The target is a lysozyme inhibitor LprI-like N-terminal domain-containing protein from Roseobacteraceae.

Target sequence: MRALIIPLALMAAPSAAQEIVFDPSPVEICLSVHRNDDRTPDCVGAAAETCMEQTDGGYSTVGMAKCTNAETDEWDRLLNAEYQALRAELEEADARFGGGIDRSDAIRDAQRAWIAFRDADCMAKYAQYQDGTIRTTIGTICHLTHTARRTLELRGMREGLDGDL

Starting nanobody, numbered sequentially along the chain: QVQLQESGGGLVQAGGSLRLSCAASGRIPLILIMGWYRQAPGKERELVATITLDGIANYADSVRGRFTIARDNAKNTVYLQMNSLNPEDTAVYYCNARRPRPNTLEFEDYWGQGTQVTVSS

Modelled complex:
């Protein structure tokens, strides 16, 4: 999985070297207890909210973006782990049952399509606003939400396989 | 959910000043824009002032130069300093907060119950 961090090339002024205070624990807990359903779980965004509270200057557009991107990076790390594990389990199933559509190839193709969709969907939502502060906020939250929900969805698929195997 | 609580309204003589405040409570998501609207009897609700997360303010022409909006992001609180009040400023003043919904990114609006400001001539 490629990194999802948006370059900060458009920042108008050099900020002081600001270190965020980020704890990934709320993300790990969120994944342990939730699966994808009709809505984003309330725990998505919790690590970013704590990061903004604990970081000096965190309640600003820059602080919000850094903290939200940090949570997205943790979800992306977990997404990649879930995807790799799912691929391996489906490769084993392909070898065991054979025939028909290759299960591992299908999830790879689905994941590639999902990446393209996420990027396009977030760009479409980003483009609806004129204000650069609003655009940055929409783009970062959009990436967070997509990445977290896909992670939960892949985890759910793996758990379904355990029931079938 | 977000709840907004206004304070600082009341009766004041023309030429006087009031300061309104509004605090957001409950689960506090990323609130991007806070502001004040007002509604006089028989009129539609109109914008008074808004302020972004980074402190960029916008004012209605009728209040520019007399009113100042400010916010404290750590407390999710917005203030409206109203100077040189005249009877035309008499209205119910409503606090507003806006944030994107996580799933759709459409903005949600939250409104306070309103606080009465009355300027006597």

All structures here are predicted, and every judgement of binding is computed from them rather than measured.

## Variant 1: Asp54Arg

Asp54 lies in CDR2 of the starting nanobody, the first incumbent, which has no reliable pose from which to read contacts. Reversing its charge seems, in the prediction, to hurt binding. The variant is not placed with confidence either, so no structural reason can be given, and the mutation is dropped.

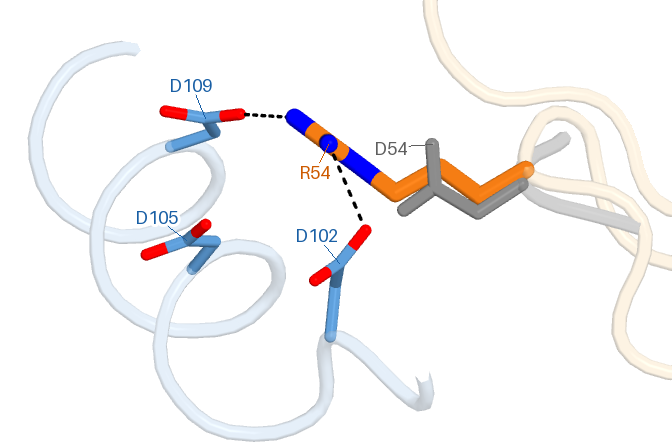
Asp54Arg near target Asp102, Asp105 and Asp109, with the old binder laid onto the new pose, the old side chain in gray, the new one in orange and the target's residues in blue. In every panel, a dashed line is a polar contact in that particular model; some don't hold up in repeat predictions, and the text doesn't count them.

## Variant 2: Leu30Ile

This mutation moves the branch point of a hydrophobic CDR1 side chain whose partners are still unknown. Predicted affinity for the target is lower than the incumbent's. The pose remains too uncertain to explain why, and Leu30 stays.

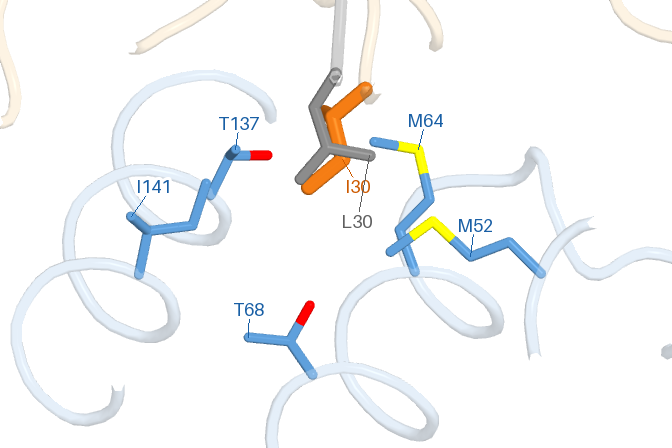
Leu30Ile with target Met52, Met64, Thr68, Thr137 and Ile141.

## Variant 3: Leu32Thr

Leu32, also in CDR1 and without established contacts, becomes a smaller, more polar threonine. Binding-wise, the variant is predicted to be impaired. Lost hydrophobic surface is a possible cause, but there is no dependable pose to support it. Leucine is retained.

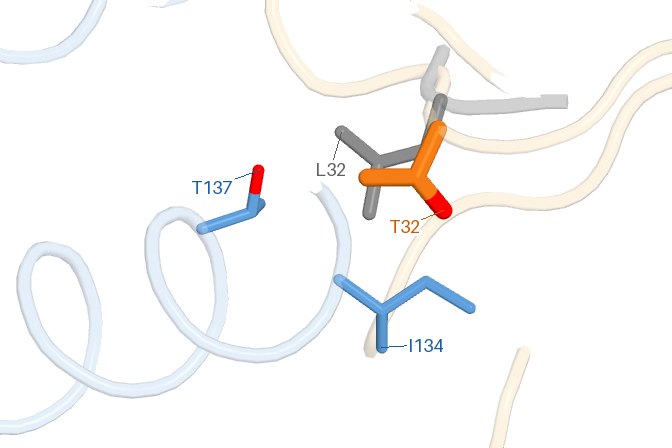
Leu32Thr with target Ile134 and Thr137.

## Variant 4: Arg27Asn/Phe107Ile

These mutations remove a positive charge from CDR1 and an aromatic ring from CDR3, neither of which has an assignable partner yet. Together they seem not to matter for predicted binding. Since both designs lack a credible docking geometry, this says little about either position in a formed interface. Neither mutation is kept.

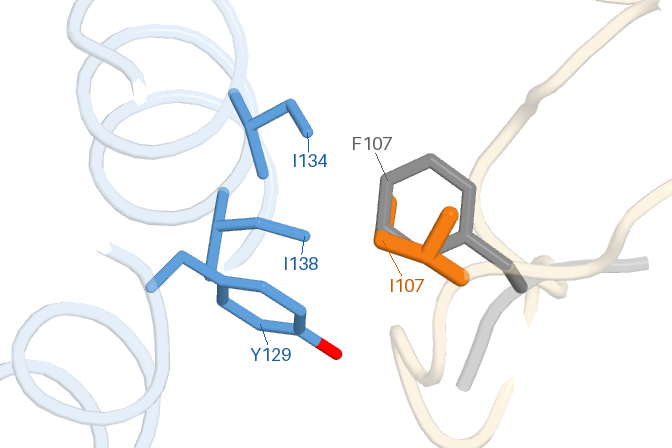
The Phe107Ile mutation with target Tyr129, Ile134 and Ile138.

## Variant 5: Leu30Phe/Asn103Ser

Leu30 in CDR1 becomes aromatic while Asn103 in CDR3 is shortened, again with no trustworthy contacts beforehand. Modelled affinity rises above the incumbent's, and both mutations are carried forward.

A confident pose now emerges. The binder's Phe30 rests against Met52, Thr137 and Ile141 on the target's helices, and its Ser103 meets Thr40 in a target loop. A broad ring plausibly covers this largely nonpolar patch better than leucine or isoleucine, but the credit cannot be divided between the two mutations.

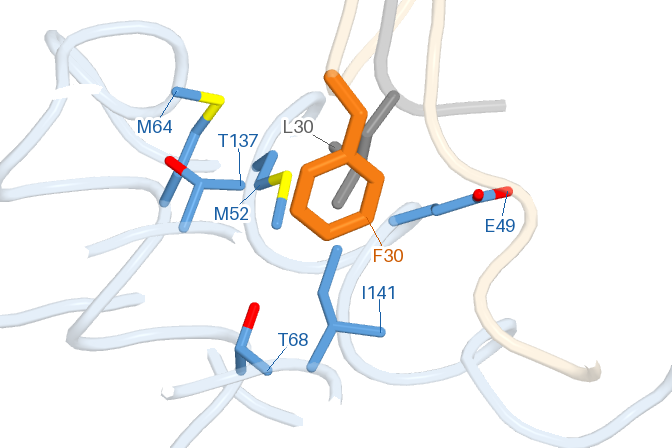
The Leu30Phe mutation with target Glu49, Met52, Met64, Thr68, Thr137 and Ile141.

## Variant 6: Leu105Asn

In the incumbent, Leu105 of CDR3 lies against target Lys125, Ile138, Ile141 and Cys142. With asparagine here, binding is predicted to improve, and the variant becomes the incumbent.

Asn105 touches only Ile141 and Cys142, while the binder's Arg101 gains a salt bridge to target Asp42. The benefit may therefore come from how the CDR3 loop settles as a whole, since the local packing alone does not account for it.

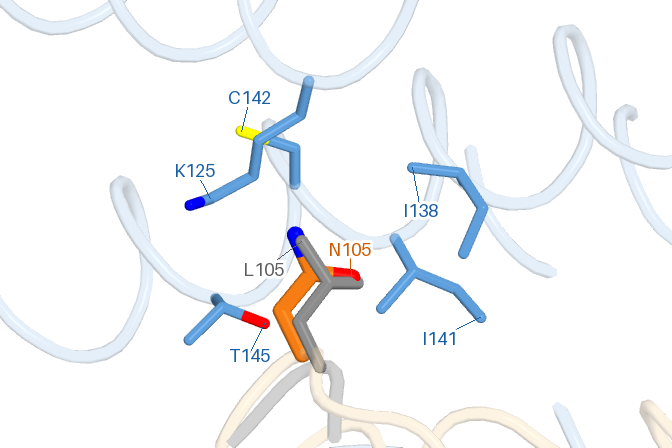
Leu105Asn with target Lys125, Ile138, Ile141, Cys142 and Thr145.

## Variant 7: Pro102His

Pro102 of CDR3 sits against target Gly45, and its backbone forms a hydrogen bond to target Thr145. Histidine appears to weaken modelled binding, so proline stays.

His102 keeps both interactions and also reaches target Ile141 and Leu144. Elsewhere, binder Phe30 trades target Ile141 for Met64, binder Leu53 picks up target Ser60, and binder Pro29 loses target Glu49 and Tyr59. The larger ring may displace CDR1, and the loop also gives up proline's rigidity.

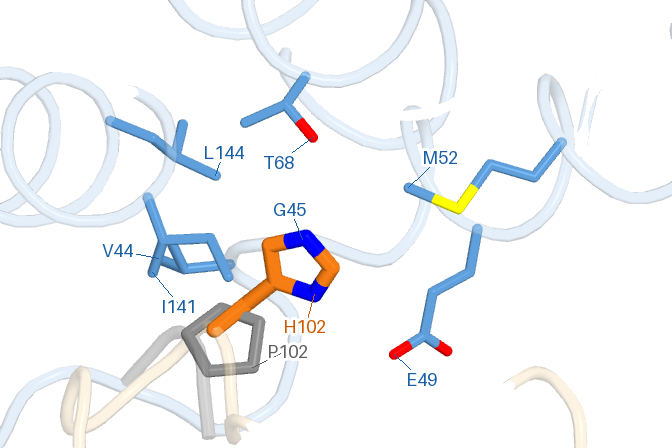
Pro102His with target Val44, Gly45, Glu49, Ile141 and Leu144.

## Variant 8: Pro102Glu

The same proline, with its contacts to target Gly45 and Thr145, now becomes an acidic residue. Computed affinity falls below the incumbent's, and the mutation is discarded.

Glu102 forms hydrogen bonds to target Thr40 and a salt bridge to target Arg149, but the pose shifts. CDR1 moves toward target Asp42 and Gly45, and the binder's Pro29, Phe30 and Thr52 lose target Tyr59, Thr137 and Asp131, respectively. Both replacements suggest that a compact, rigid proline helps hold the wider interface in register.

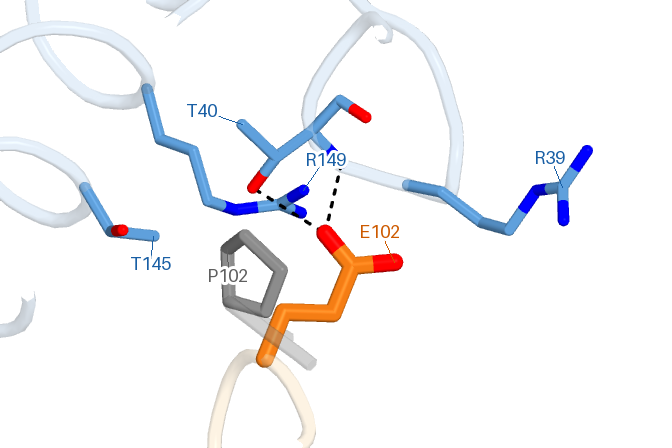
Pro102Glu with target Arg39, Thr40, Thr145 and Arg149, the old binder laid onto the new pose.

## Variant 9: Pro29Ser

Pro29 in CDR1 contacts target Glu49 and Tyr59. Serine is predicted to bind better, and this variant takes over as the incumbent.

Ser29 preserves both contacts and adds a hydrogen bond to Glu49, which proline has no donor to make. The binder's Ile28 also gains target Tyr59 and its Asn105 gains target Ile138, although the backbone of its Ser103 loses a hydrogen bond to target Arg149. Supplying a donor beside the carboxylate is the likeliest source of the gain.

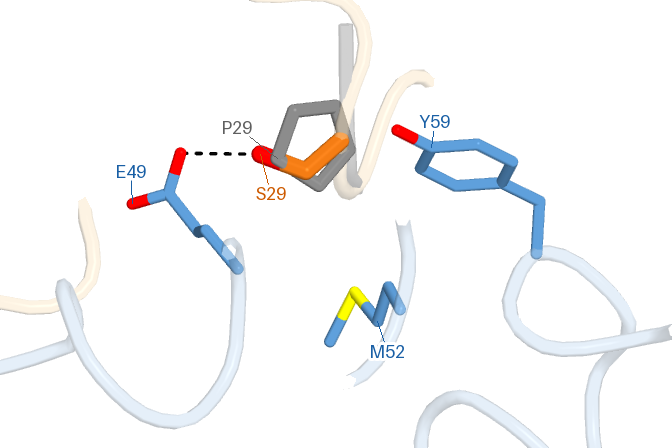
Pro29Ser with target Glu49, Met52 and Tyr59.

## Variant 10: Arg27Lys

Arg27 of CDR1 lies against target Glu49 and forms a salt bridge with it. The exchange for lysine seems to make no real difference to predicted binding. Lys27 reproduces both interactions, which suggests that either long, basic side chain can serve. The incumbent keeps arginine.

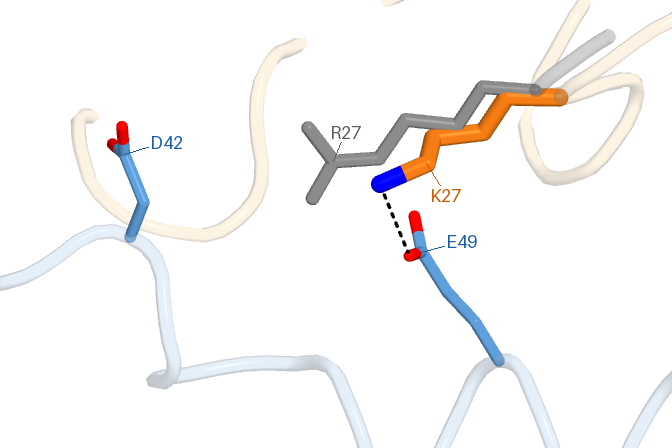
Arg27Lys with target Asp42 and Glu49.

## Variant 11: Leu32Asn

Leu32 of CDR1 now has defined partners, Ile134 and Thr137 on a target helix. With asparagine, predicted affinity is far lower than the incumbent's, and leucine remains.

Asn32 still touches Ile134 and forms a hydrogen bond to Thr137, and CDR2 gains contacts with target Ser60, Thr61 and Thr133. However, binder Phe30 loses Thr137 and binder Pro100 loses target Ile138. An amide is probably costly to bury here and supports its neighbours poorly, a reading consistent with the earlier threonine result.

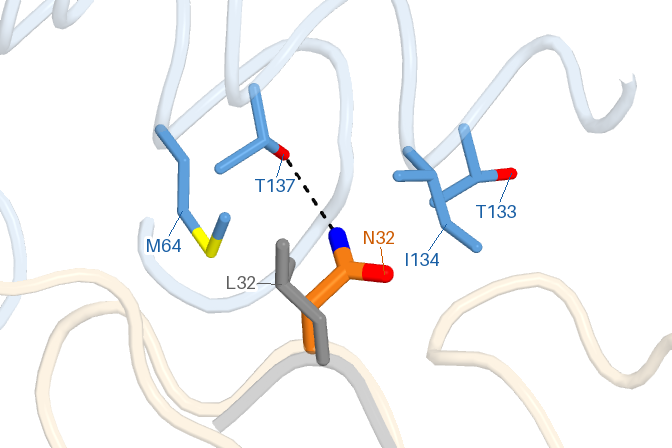
Leu32Asn with target Met64, Thr133, Ile134 and Thr137.

## Variant 12: Phe30Asn/Arg101Lys

Phe30 in CDR1 spans target Glu49, Met52, Met64, Thr137 and Ile141, while Arg101 in CDR3 pairs with target Asp42. Binding of the double mutant is predicted to be severely impaired, and neither mutation is adopted.

Lys101 maintains the salt bridge, whereas Asn30 only grazes the patch that the ring covered. Binder Asn105 also loses target Ile138, and binder Ser103 regains its backbone hydrogen bond to target Arg149. Lost aromatic packing is the more plausible cause, although the two mutations are not tested separately.

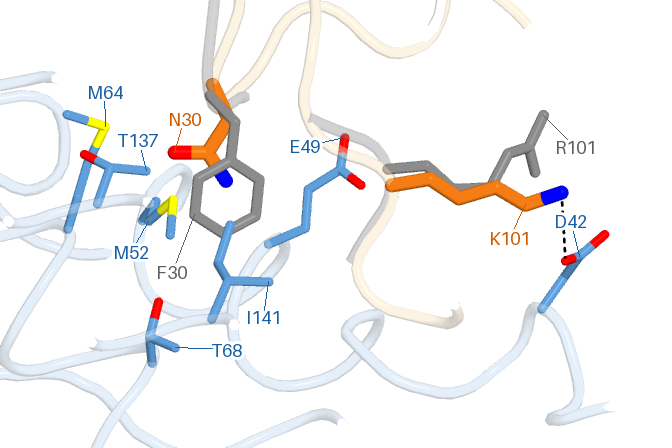
Phe30Asn/Arg101Lys with target Asp42, Glu49, Met52, Met64, Thr137 and Ile141.

## Variant 13: Asn105Val

In the current incumbent, Asn105 of CDR3 touches target Ile138 and Ile141 and forms a hydrogen bond to the Ile138 backbone. Valine seems to harm binding in the model, so asparagine is kept.

Val105 contacts target Lys125, Ile138, Ile141 and Cys142, just as leucine did, but its side chain cannot form hydrogen bonds. As both aliphatic residues fare worse than asparagine, this position appears to favor a polar group despite its hydrophobic neighbours.

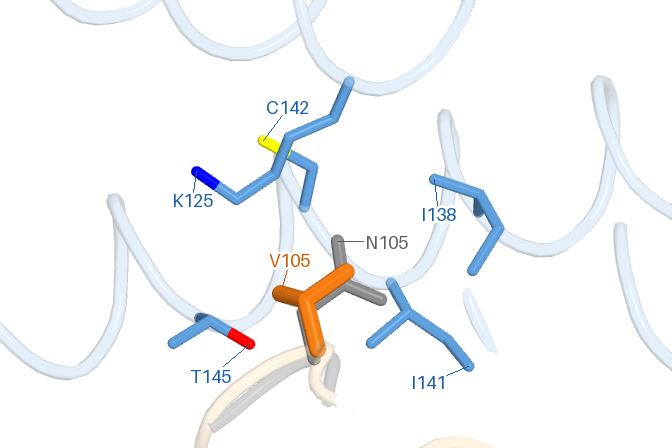
Asn105Val with target Lys125, Ile138, Ile141, Cys142 and Thr145.

## Variant 14: Ile33Thr

Ile33, at the end of CDR1, contacts only target Ile134. The threonine variant's computed affinity is similar to the incumbent's. Thr33 scarcely reaches Ile134, so the original contact probably contributes little, perhaps because the binder's Leu32 and Phe107 cover the same residue. The incumbent stands.

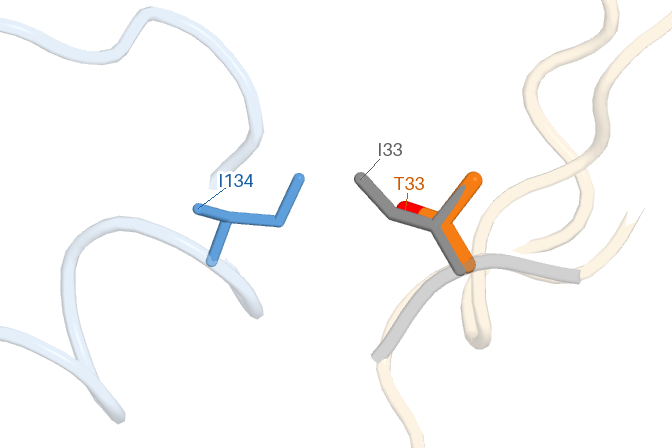
Ile33Thr with target Ile134.

## Variant 15: Ser103Asp

Ser103 of CDR3 rests on target Thr40 and forms a hydrogen bond to target Asp42. With aspartate, binding is expected to be much weaker, and serine is retained.

Asp103 forms a hydrogen bond to Thr40 but none to Asp42, and binder Arg101 loses its salt bridge to that residue. Binder Pro102 leaves target Gly45, binder Phe30 trades target Glu49 for Thr68, and binder Asp54 gains contacts with target Thr61 and Thr133. Repulsion between the new carboxylate and Asp42 probably pushes CDR3 away from this target loop.

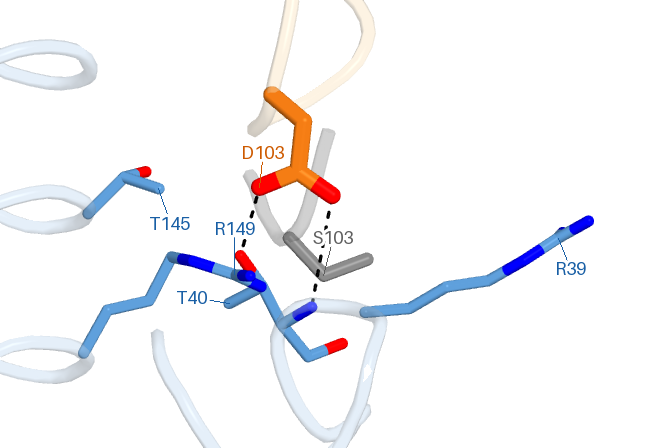
Ser103Asp with target Arg39, Thr40, Thr145 and Arg149, the old binder laid onto the new pose.

## Variant 16: Phe107Ala

Phe107 in CDR3 lies across target Tyr129, Ile134 and Ile138. Truncation to alanine appears to hurt predicted binding greatly and is not carried forward.

Ala107 makes no persistent contact with the target, and binder Phe30 loses target Glu49. A new hydrogen bond from binder Asp54 to the backbone of target Thr133 does not compensate. Hydrophobic bulk seems necessary here, though whether it must be aromatic is unresolved, since isoleucine was tried only alongside another mutation and without a reliable pose.

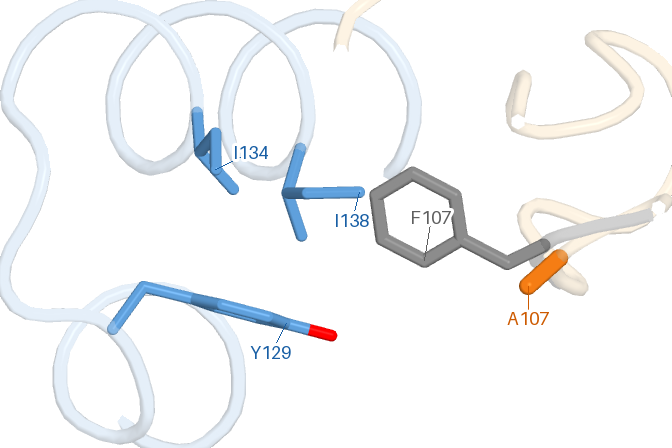
Phe107Ala with target Tyr129, Ile134 and Ile138.

## Variant 17: Ile33Val

This mutation trims one carbon from the CDR1 isoleucine that touches target Ile134. Binding-wise, the variant is predicted to be essentially unchanged. Val33 only brushes Ile134, and binder Asp54 gains a hydrogen bond to target Thr61. As with threonine, loosening this contact seems to cost little, and isoleucine stays.

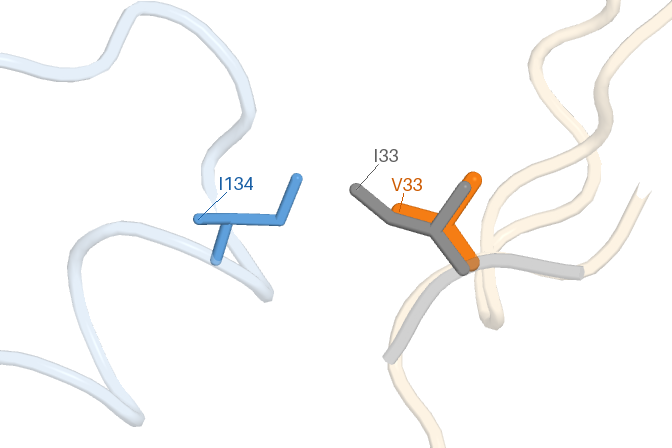
Ile33Val with target Ile134.

## What the predictions favor

The best design overall is variant 9, which carries Pro29Ser/Leu30Phe/Asn103Ser/Leu105Asn. Its interface is modelled with confidence, and it is predicted to bind far better than the starting nanobody.

Final sequence: QVQLQESGGGLVQAGGSLRLSCAASGRISFILIMGWYRQAPGKERELVATITLDGIANYADSVRGRFTIARDNAKNTVYLQMNSLNPEDTAVYYCNARRPRPSTNEFEDYWGQGTQVTVSS

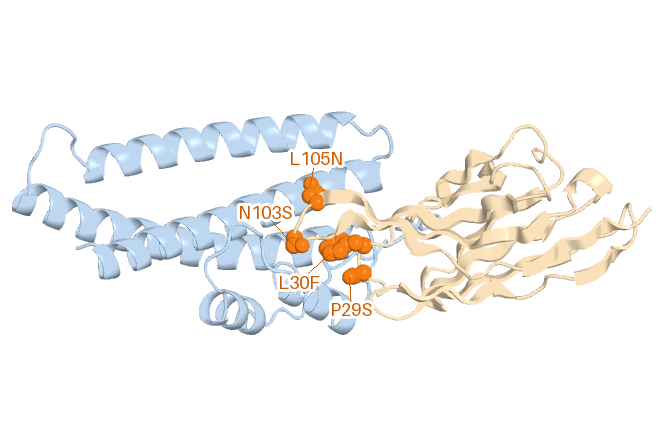
The final complex, with the target in pale blue, the binder in pale orange and the side chains that differ from the start as orange spheres.

The predictions favor large hydrophobic side chains over the target's nonpolar helical surface. On the binder, these are Phe30 against target Met52, Met64, Thr137 and Ile141, Leu32 against target Ile134 and Thr137, and Phe107 against target Tyr129, Ile134 and Ile138. Binder position 33 is more permissive, accepting isoleucine, valine or threonine.

Around this core, the target's acidic residues are best met with hydrogen-bond donors and positive charge. Target Glu49 takes the binder's Ser29, a basic residue at position 27 and Arg99, which was never varied. Target Asp42 takes the binder's Arg101 and a small, neutral Ser103. Also within CDR3, the models prefer proline at position 102 and asparagine at 105, where it can reach the backbone of target Ile138.

The changes to avoid are polar residues at binder position 32 and probably 30, truncation at 107, aliphatic residues at 105, a negative charge at 103 and larger replacements for Pro102. Additional contacts at one position are not predicted to help when they come at the expense of the surrounding interface.